# Mutational analysis of a nanobody designed against a YjdM domain protein

The target was a bacterial YjdM C-terminal domain-containing protein.

Target sequence: MSVLMIYKERACAPHMRQERNDVTDEIIVKDSNGARLADGDDVTLIKDLKVKGTSETLKRGTLVRNIRLTDAPGEIECSTKQVKGLVLKTEFLKKA

Starting nanobody, numbered sequentially along the chain: QVQLQESGGGLVQAGGSLRLSCAASGRTSDIIAMGWFRQAPGKEREFVAAIYWNTGYTKYVDSVKGRFTISRDNSKNTVYLEMNSLKPEDTAVYYCGARVELYPGRYGSEGYDYWGQGTQVTVSS

Co-folded model of the target and the binder:
């Protein structure tokens, strides 16, 4: 798991230089078409998806609102009426 | 509110196994995911594993993949962490956490709303 280290003061040096951790491994999450996803975005399903661990199927075209990114670039977290706390693979999603 | 009670910690030799339990009580219908974190002396609390309550989807930190297994028993509102092939570097206080909401901009431990008291796991060489 990569961690983005929060920044130290940049005003250090030459007279007050402070050490910087250069962490550039921000996780970029993209939909099935390469569009960048962010917390709060809405997406639609590009195919029917059977939700693992349940009897529910989400139909193609279903709007899923207010997604959350995780620490993994191929997935997002969301909730639907039927399933609270659902993880969807971004290869099956299109940014709305 | 949700209360979490951990058990199962102890002292074990390297290569050994332990099983941690975390029982949830209170407003457990609000839980969307539960997880395990650990904190060694002088270090930040570290994510170990999580399980999504309604689907059973699991996630692990790379260093424990293949050795640790998180599972749930919905009838007992309990999650388990089976730890196999334990190493001295697994020594830490292990904390159970519960998430009741998906918060934007909150990652790792900051995304968890409720915590247990912690249980010590010590792995001797």
């Amino acid at each position: 798991m990569s961690v983005l280290m929060i920044y130290k003061e940049r005003a250090c040096a030459p007279h007050m230089r402070q050490e910087r951790n250069d962490v550039t491994d921000e996780i970029i999450v993209k939909d099935s078409n390469g569009a960048r996803l962010a917390d709060g975005d809405d997406v639609t399903l590009i195919k029917d998806l059977k939700v693992k661990g349940t009897s529910e199927t989400l139909k193609r075209g279903t709007l899923v609102r207010n997604i959350r990114l995780t620490d993994a670039p191929g997935e997002i977290e969301c909730s639907t009426k039927q399933v609270k706390g659902l993880v969807l693979k971004t290869e099956f999603l299109k940014k709305a | 509110q949700v209360q979490l009670q951990e058990s199962g910690g102890g002292l074990v030799q390297a290569g050994g196994s332990l099983r941690l339990s975390c029982a949830a009580s209170g407003r457990t219908s609000d839980i969307i995911a539960m997880g395990w974190f650990r904190q060694a002396p002088g270090k930040e609390r570290e994510f170990v594993a999580a399980i999504y309550w309604n689907t059973g989807y699991t996630k692990y930190v790379d260093s424990v993949k293949g050795r640790f297994t998180i599972s749930r028993d919905n009838s007992k509102n309990t999650v388990y962490l089976e730890m196999n092939s334990l190493k001295p570097e697994d020594t830490a206080v292990y904390y159970c956490g519960a998430r009741v909401e998906l918060y934007p901009g909150r990652y790792g431990s900051e995304g968890y709303d409720y915590w247990g008291q912690g249980t010590q796991v010590t792995v001797s060489s």

All structures and effects reported here were computationally predicted, and binding was never measured.

## Trial 1. N54I

When N54I was introduced into the starting nanobody, predicted binding improved. In CDR2, N54 had hydrogen-bonded to the backbone of target K84. In a shifted pose, I54 instead packed against target V83 and K84, suggesting that this loop's valine and lysine carbon chain welcomed a nonpolar neighbor. The variant became the parent sequence.

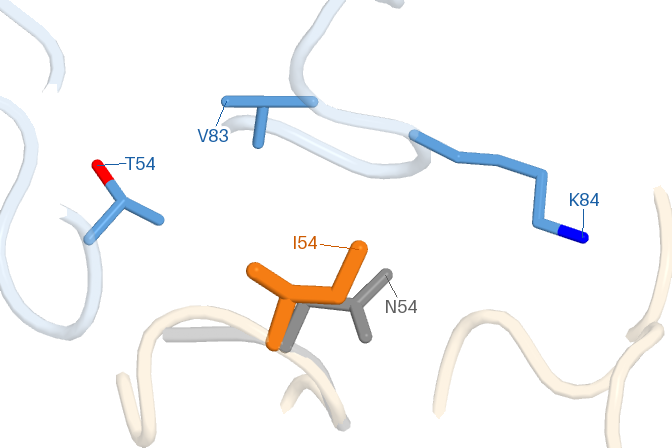
N54I near target V83 and K84, with the old binder laid onto the new pose (old side chain gray, new orange, target residues blue). Only one of the repeated predictions is pictured each time, with dashes for its possible hydrogen bonds; the text goes by what most predictions agree on, which may be fewer bonds.

## Trial 2. Y52H

Y52H was expected to lower affinity and was not kept. In CDR2, Y52 had hydrogen-bonded to target E77 and packed against E77 and V87, whereas the smaller H52 bonded to the backbone of target K84 and G85. The pose moved: binder T55 gained packing on target K52, but binder D30 and I54 lost contacts with K84, and L102 with C78. The new polar bonds apparently did not repay these losses.

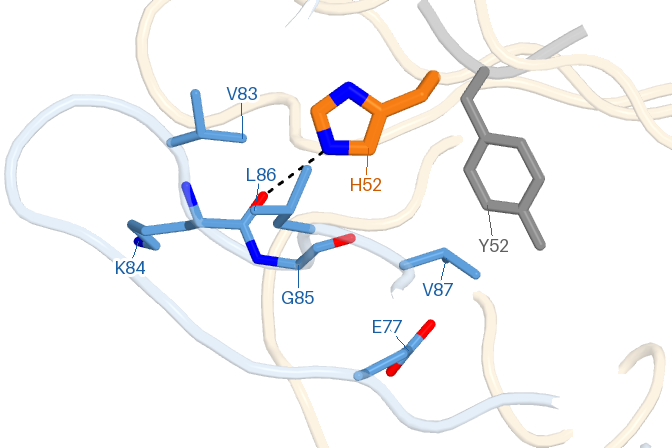
Y52H with target E77, K84, G85 and V87.

## Trial 3. P104Y

Against the parent sequence, P104Y was at a large disadvantage in predicted binding and was discarded. P104, in CDR3, had rested against target D39 and R68; the variant could not be placed with confidence. Tyrosine may have been too bulky, or the loop may have needed proline's rigidity.

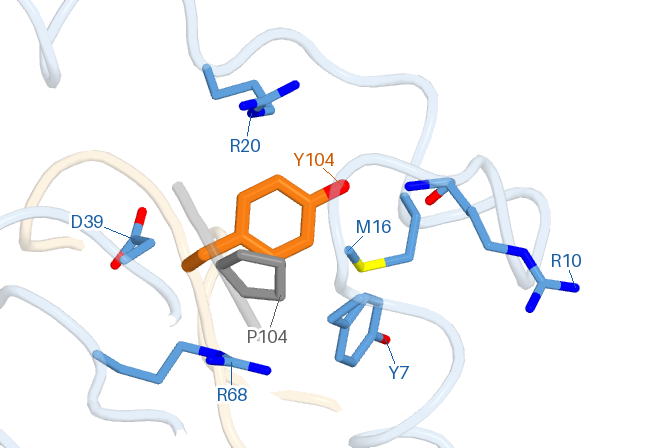
P104Y laid onto the earlier pose, near target D39 and R68.

## Trial 4. E110L + G111K

E110L + G111K improved predicted affinity, and both were carried forward. Neither CDR3 position had held a steady target contact. Afterward, L110 still had none, and K111 only grazed target L69, T70, D71 and E77 in a shifted pose. The contacts explained little, although removing a negative charge and adding a positive one may have suited this acidic surface.

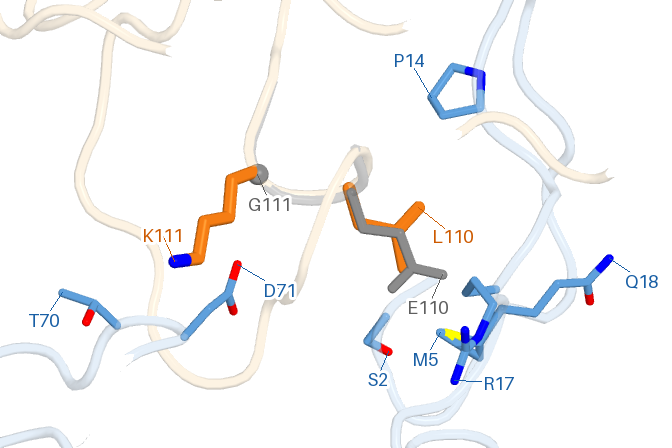
E110L + G111K with target T70 and D71, the old binder laid onto the new pose.

## Trial 5. L102Y + R106F

The L102Y + R106F variant fell far below the parent sequence in predicted binding and was dropped. In CDR3, L102 had packed against target E77 and C78 while its backbone hydrogen-bonded to target R68. Y102 gave up these interactions and lay against target I67 and R68, while the pose shift drew binder I54 off target V83. Position 106 had no steady contact before or after. Poor accommodation of the ring at 102 was plausible, but the mutations were not separated.

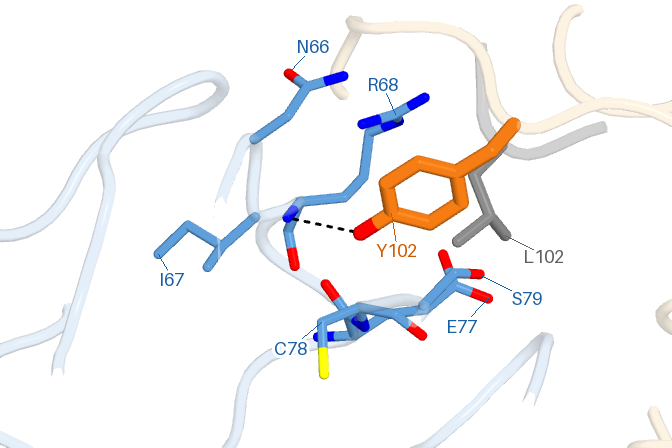
L102Y among target I67, R68, E77 and C78.

## Trial 6. Y52R + G108Y

When Y52R + G108Y was modeled, the complex was strongly destabilized, and the pair was rejected. Binder Y52 had bonded to target E77 and packed on G85 and V87, while G108 in CDR3 only brushed target D71. No reliable pose emerged. Arginine may have suited the nonpolar patch poorly, or tyrosine may have crowded the loop at 108.

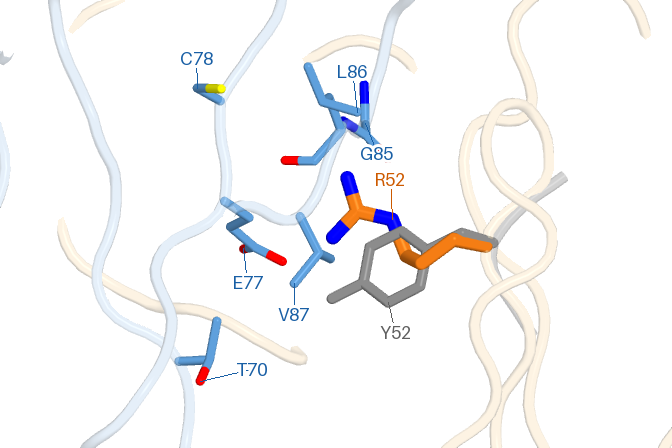
Y52R laid onto the earlier pose, beside target E77, G85 and V87.

## Trial 7. Y52D + L102M

Introducing Y52D + L102M caused a steep decline in predicted binding, so the parent sequence stood. Both original residues had contacted target E77, and the variant's placement was uncertain. Aspartate could have repelled that glutamate, and flexible methionine might not have reproduced leucine's fit against target C78.

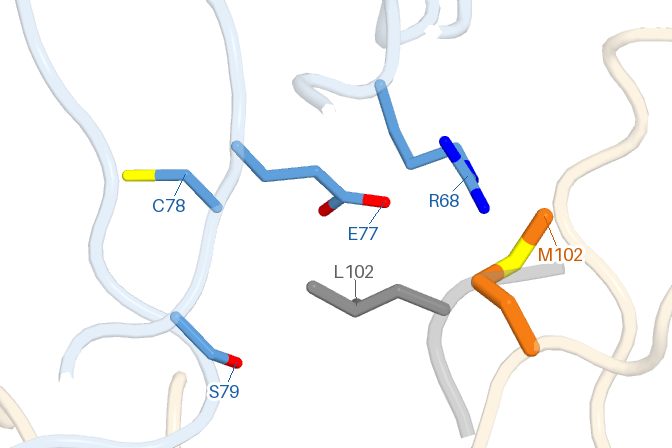
L102M laid onto the earlier pose, near target R68, E77 and C78.

## Trial 8. D30N

D30N was expected to leave affinity about the same and was not adopted. This CDR1 position made only glancing contact with target K84 as either residue, suggesting that its negative charge contributed little.

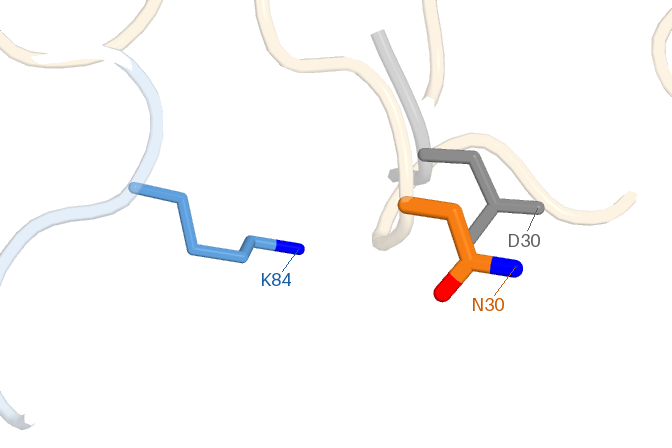
D30N beside target K84.

## Trial 9. L102V

Predicted binding heavily favored the parent sequence over L102V, which was set aside. V102 packed on target R68 and E77 but lacked leucine's contact with C78 and its backbone bond to R68. As the pose moved, binder G105 also lost its backbone bond to target D39. Nonpolar character alone was evidently insufficient, and leucine's particular shape probably mattered.

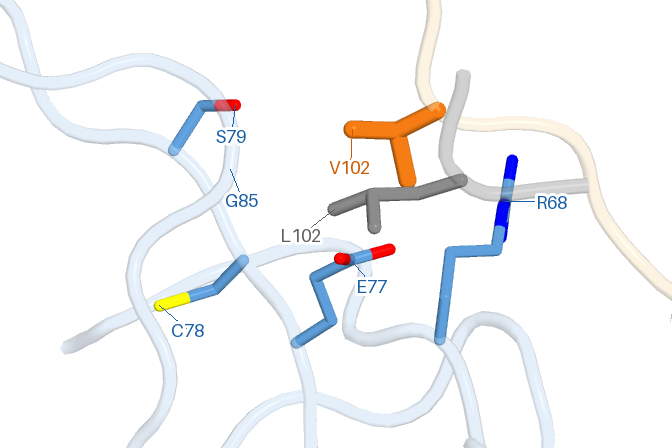
L102V with target R68, E77 and C78.

## Trial 10. I54T + G108V

I54T + G108V greatly weakened predicted affinity and was not retained. Binder I54 had packed against target V83, and G108 had skimmed target D71; the variant had no dependable pose. Threonine offered less nonpolar surface, and valine restricted a flexible backbone, so either could have been responsible.

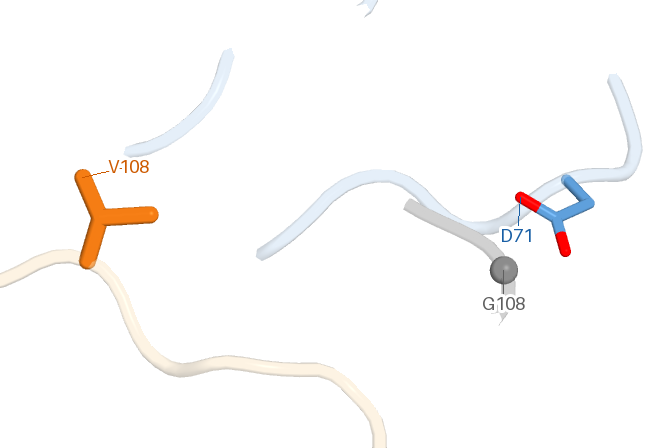
G108V laid onto the earlier pose, next to target D71.

## Trial 11. L102H

In predicted binding, the L102H variant underperformed the parent sequence by a wide margin and was rejected. Yet H102 kept the backbone bond to target R68 and the packing on E77 and C78, and added a hydrogen bond to target S79. These contacts did not explain the loss; burying a polar ring may have been costly.

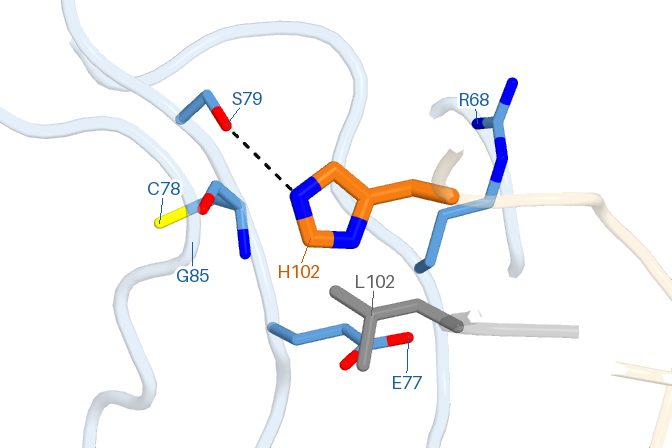
L102H with target R68, E77, C78 and S79.

## Trial 12. Y52F + S109Y

When Y52F + S109Y was modeled, the complex was stabilized, and this variant became the parent sequence. F52 lost the hydrogen bond to target E77 but packed against E77, G85 and V87. In CDR3, S109 had lacked a steady contact, whereas Y109 lay against target T70 and D71. The pose shifted, binder framework residue E44 formed a salt bridge with target R10, and binder R106 gained packing and a hydrogen bond at target D25. The tyrosine hydroxyl at 52 thus appeared dispensable, although neither mutation could be credited alone.

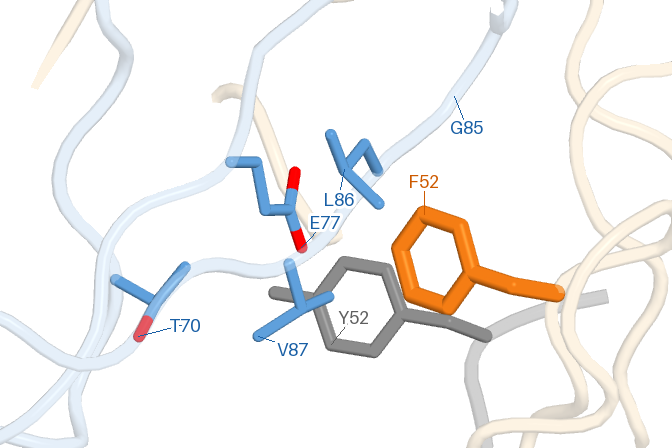
Y52F against target E77, G85 and V87.

## Trial 13. I32S + R106K

With I32S + R106K introduced, predicted binding declined sharply, and the pair was discarded. I32 in CDR1 had packed on target K84 and G85, while binder R106 had engaged target D25 through packing, a salt bridge and a bond to its backbone. The variant could not be positioned reliably. Serine removed nonpolar bulk, and lysine kept the charge without arginine's broad hydrogen-bonding group; either might have mattered.

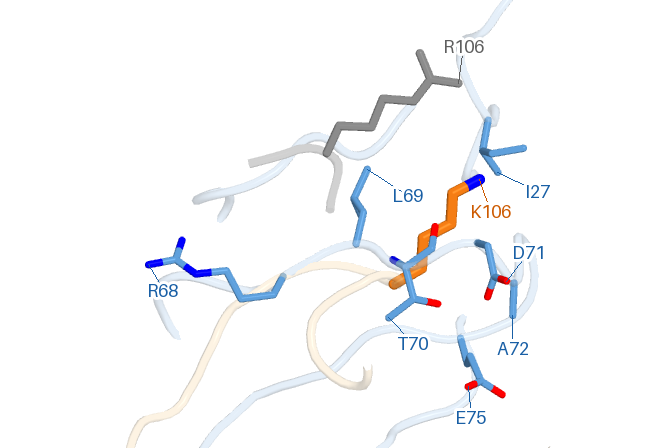
R106K laid onto the earlier pose, with target I27, R68, D71 and E75.

## Trial 14. T55E + L102D

T55E + L102D was expected to lower affinity greatly and was not kept. T55 in CDR2 had lightly touched target V51, K52, V83 and L86. No trustworthy pose was obtained, but aspartate at 102 would have put a negative charge where leucine had packed against target E77, and glutamate at 55 would have faced mostly nonpolar neighbors.

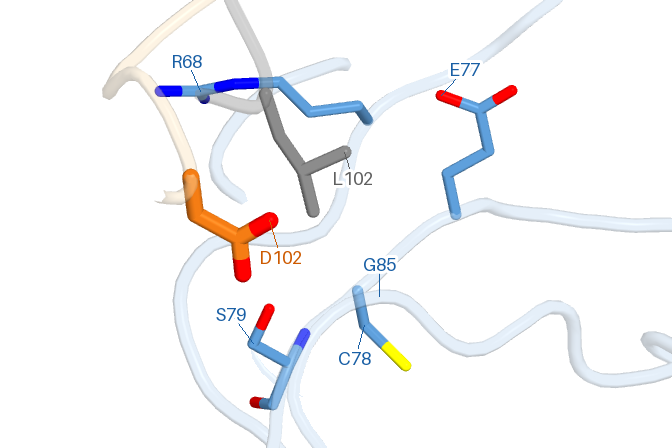
L102D laid onto the earlier pose, near target R68, E77 and C78.

## Trial 15. I54Q + T55I

Compared with I54Q + T55I, the parent sequence had the advantage in predicted binding and was retained. Binder I54 had packed on target K84; Q54 packed on V83 and K84 and bonded to the K84 backbone. I55 replaced threonine's light touches with packing on target L86 and V87. However, the pose shifted, and binder R106 lost its packing on target D25 and its bond to that backbone. Gains in CDR2 may have come at the expense of CDR3.

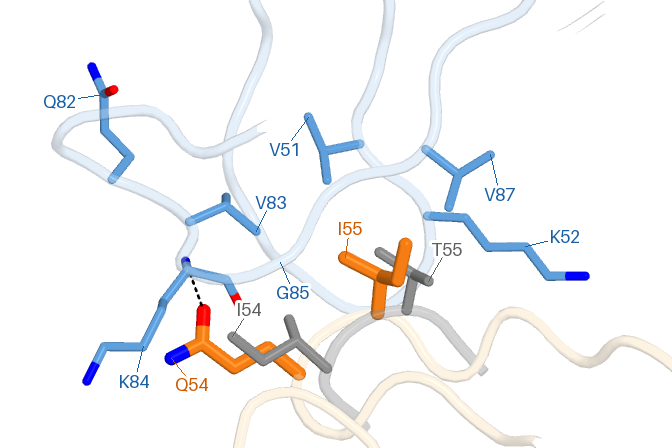
I54Q + T55I with target V83, K84 and V87.

## Trial 16. Y57R + P104R

Y57R + P104R severely weakened predicted affinity and was dropped. Y57 in CDR2 had hydrogen-bonded to target E75 and packed on E75 and V87, while binder P104 had rested on target R68. The variant's pose was unreliable. Arginine at 57 might have paired with E75 but removed the aromatic ring, and at 104 it risked repelling R68.

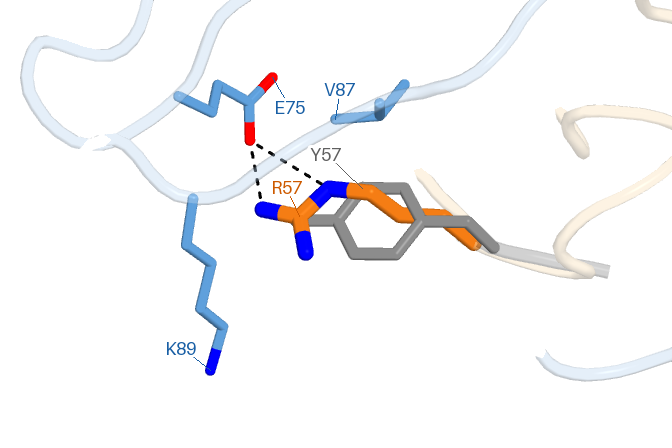
Y57R near target E75, V87 and K89.

## Trial 17. Y57L + L102W

The Y57L + L102W variant trailed the parent sequence badly in predicted binding and was rejected. It yielded no convincing pose. Leucine at 57 could not supply tyrosine's hydrogen bond to target E75, and tryptophan may have been too large for leucine's place against target E77 and C78.

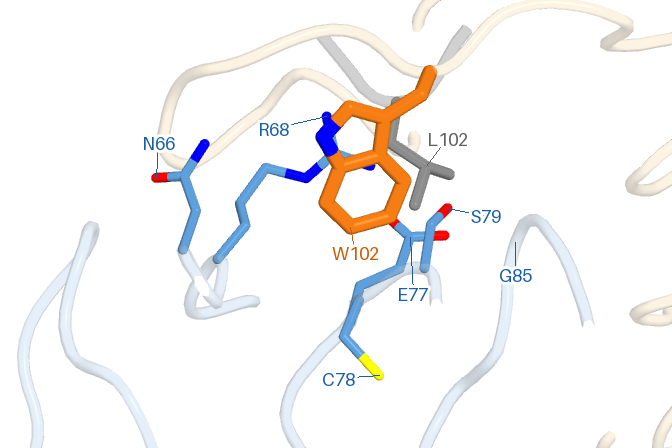
L102W with target R68, E77 and C78.

## The resulting design and the target's preferences

The best design came from trial 12 and carried Y52F + N54I + S109Y + E110L + G111K. Its predicted binding was far better than that of the starting nanobody, and its interface was modeled with confidence.

Final sequence: QVQLQESGGGLVQAGGSLRLSCAASGRTSDIIAMGWFRQAPGKEREFVAAIFWITGYTKYVDSVKGRFTISRDNSKNTVYLEMNSLKPEDTAVYYCGARVELYPGRYGYLKYDYWGQGTQVTVSS

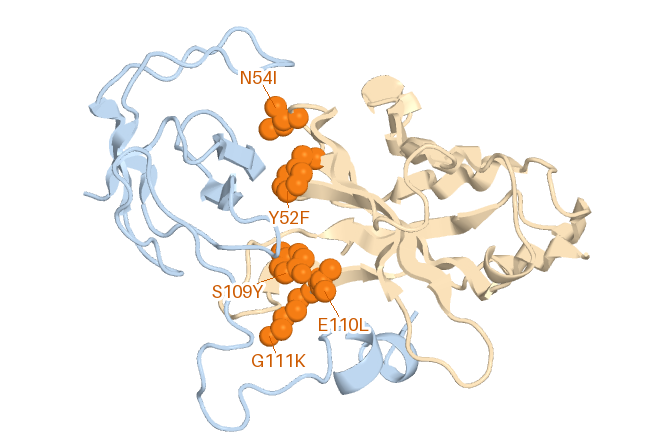
The whole final complex, with the target pale blue, the binder pale orange and side chains differing from the start as orange spheres.

The predictions favored nonpolar packing along target K84, G85 and V87, supplied by binder I32, F52 and I54, with Y57 adding a ring that also hydrogen-bonded to target E75. Target E75 and E77 were met by positive charges from binder K59 and R99, which were never varied. In CDR3, the preferred arrangement placed leucine at 102 against target E77 and C78, proline at 104 against R68, the G105 backbone at D39, arginine at 106 against D25 and tyrosine at 109 on T70 and D71. Binder E44 paired with target R10, while position 30 tolerated the loss of its charge.

The predictions argued most clearly against replacing L102 or P104. Variants with polar or charged replacements at 52 or 54, or larger residues at G108, also fared worse, although most of that evidence came from paired mutations. An added hydrogen bond was no guarantee of improvement, and the favored designs kept CDR2 and CDR3 engaged together.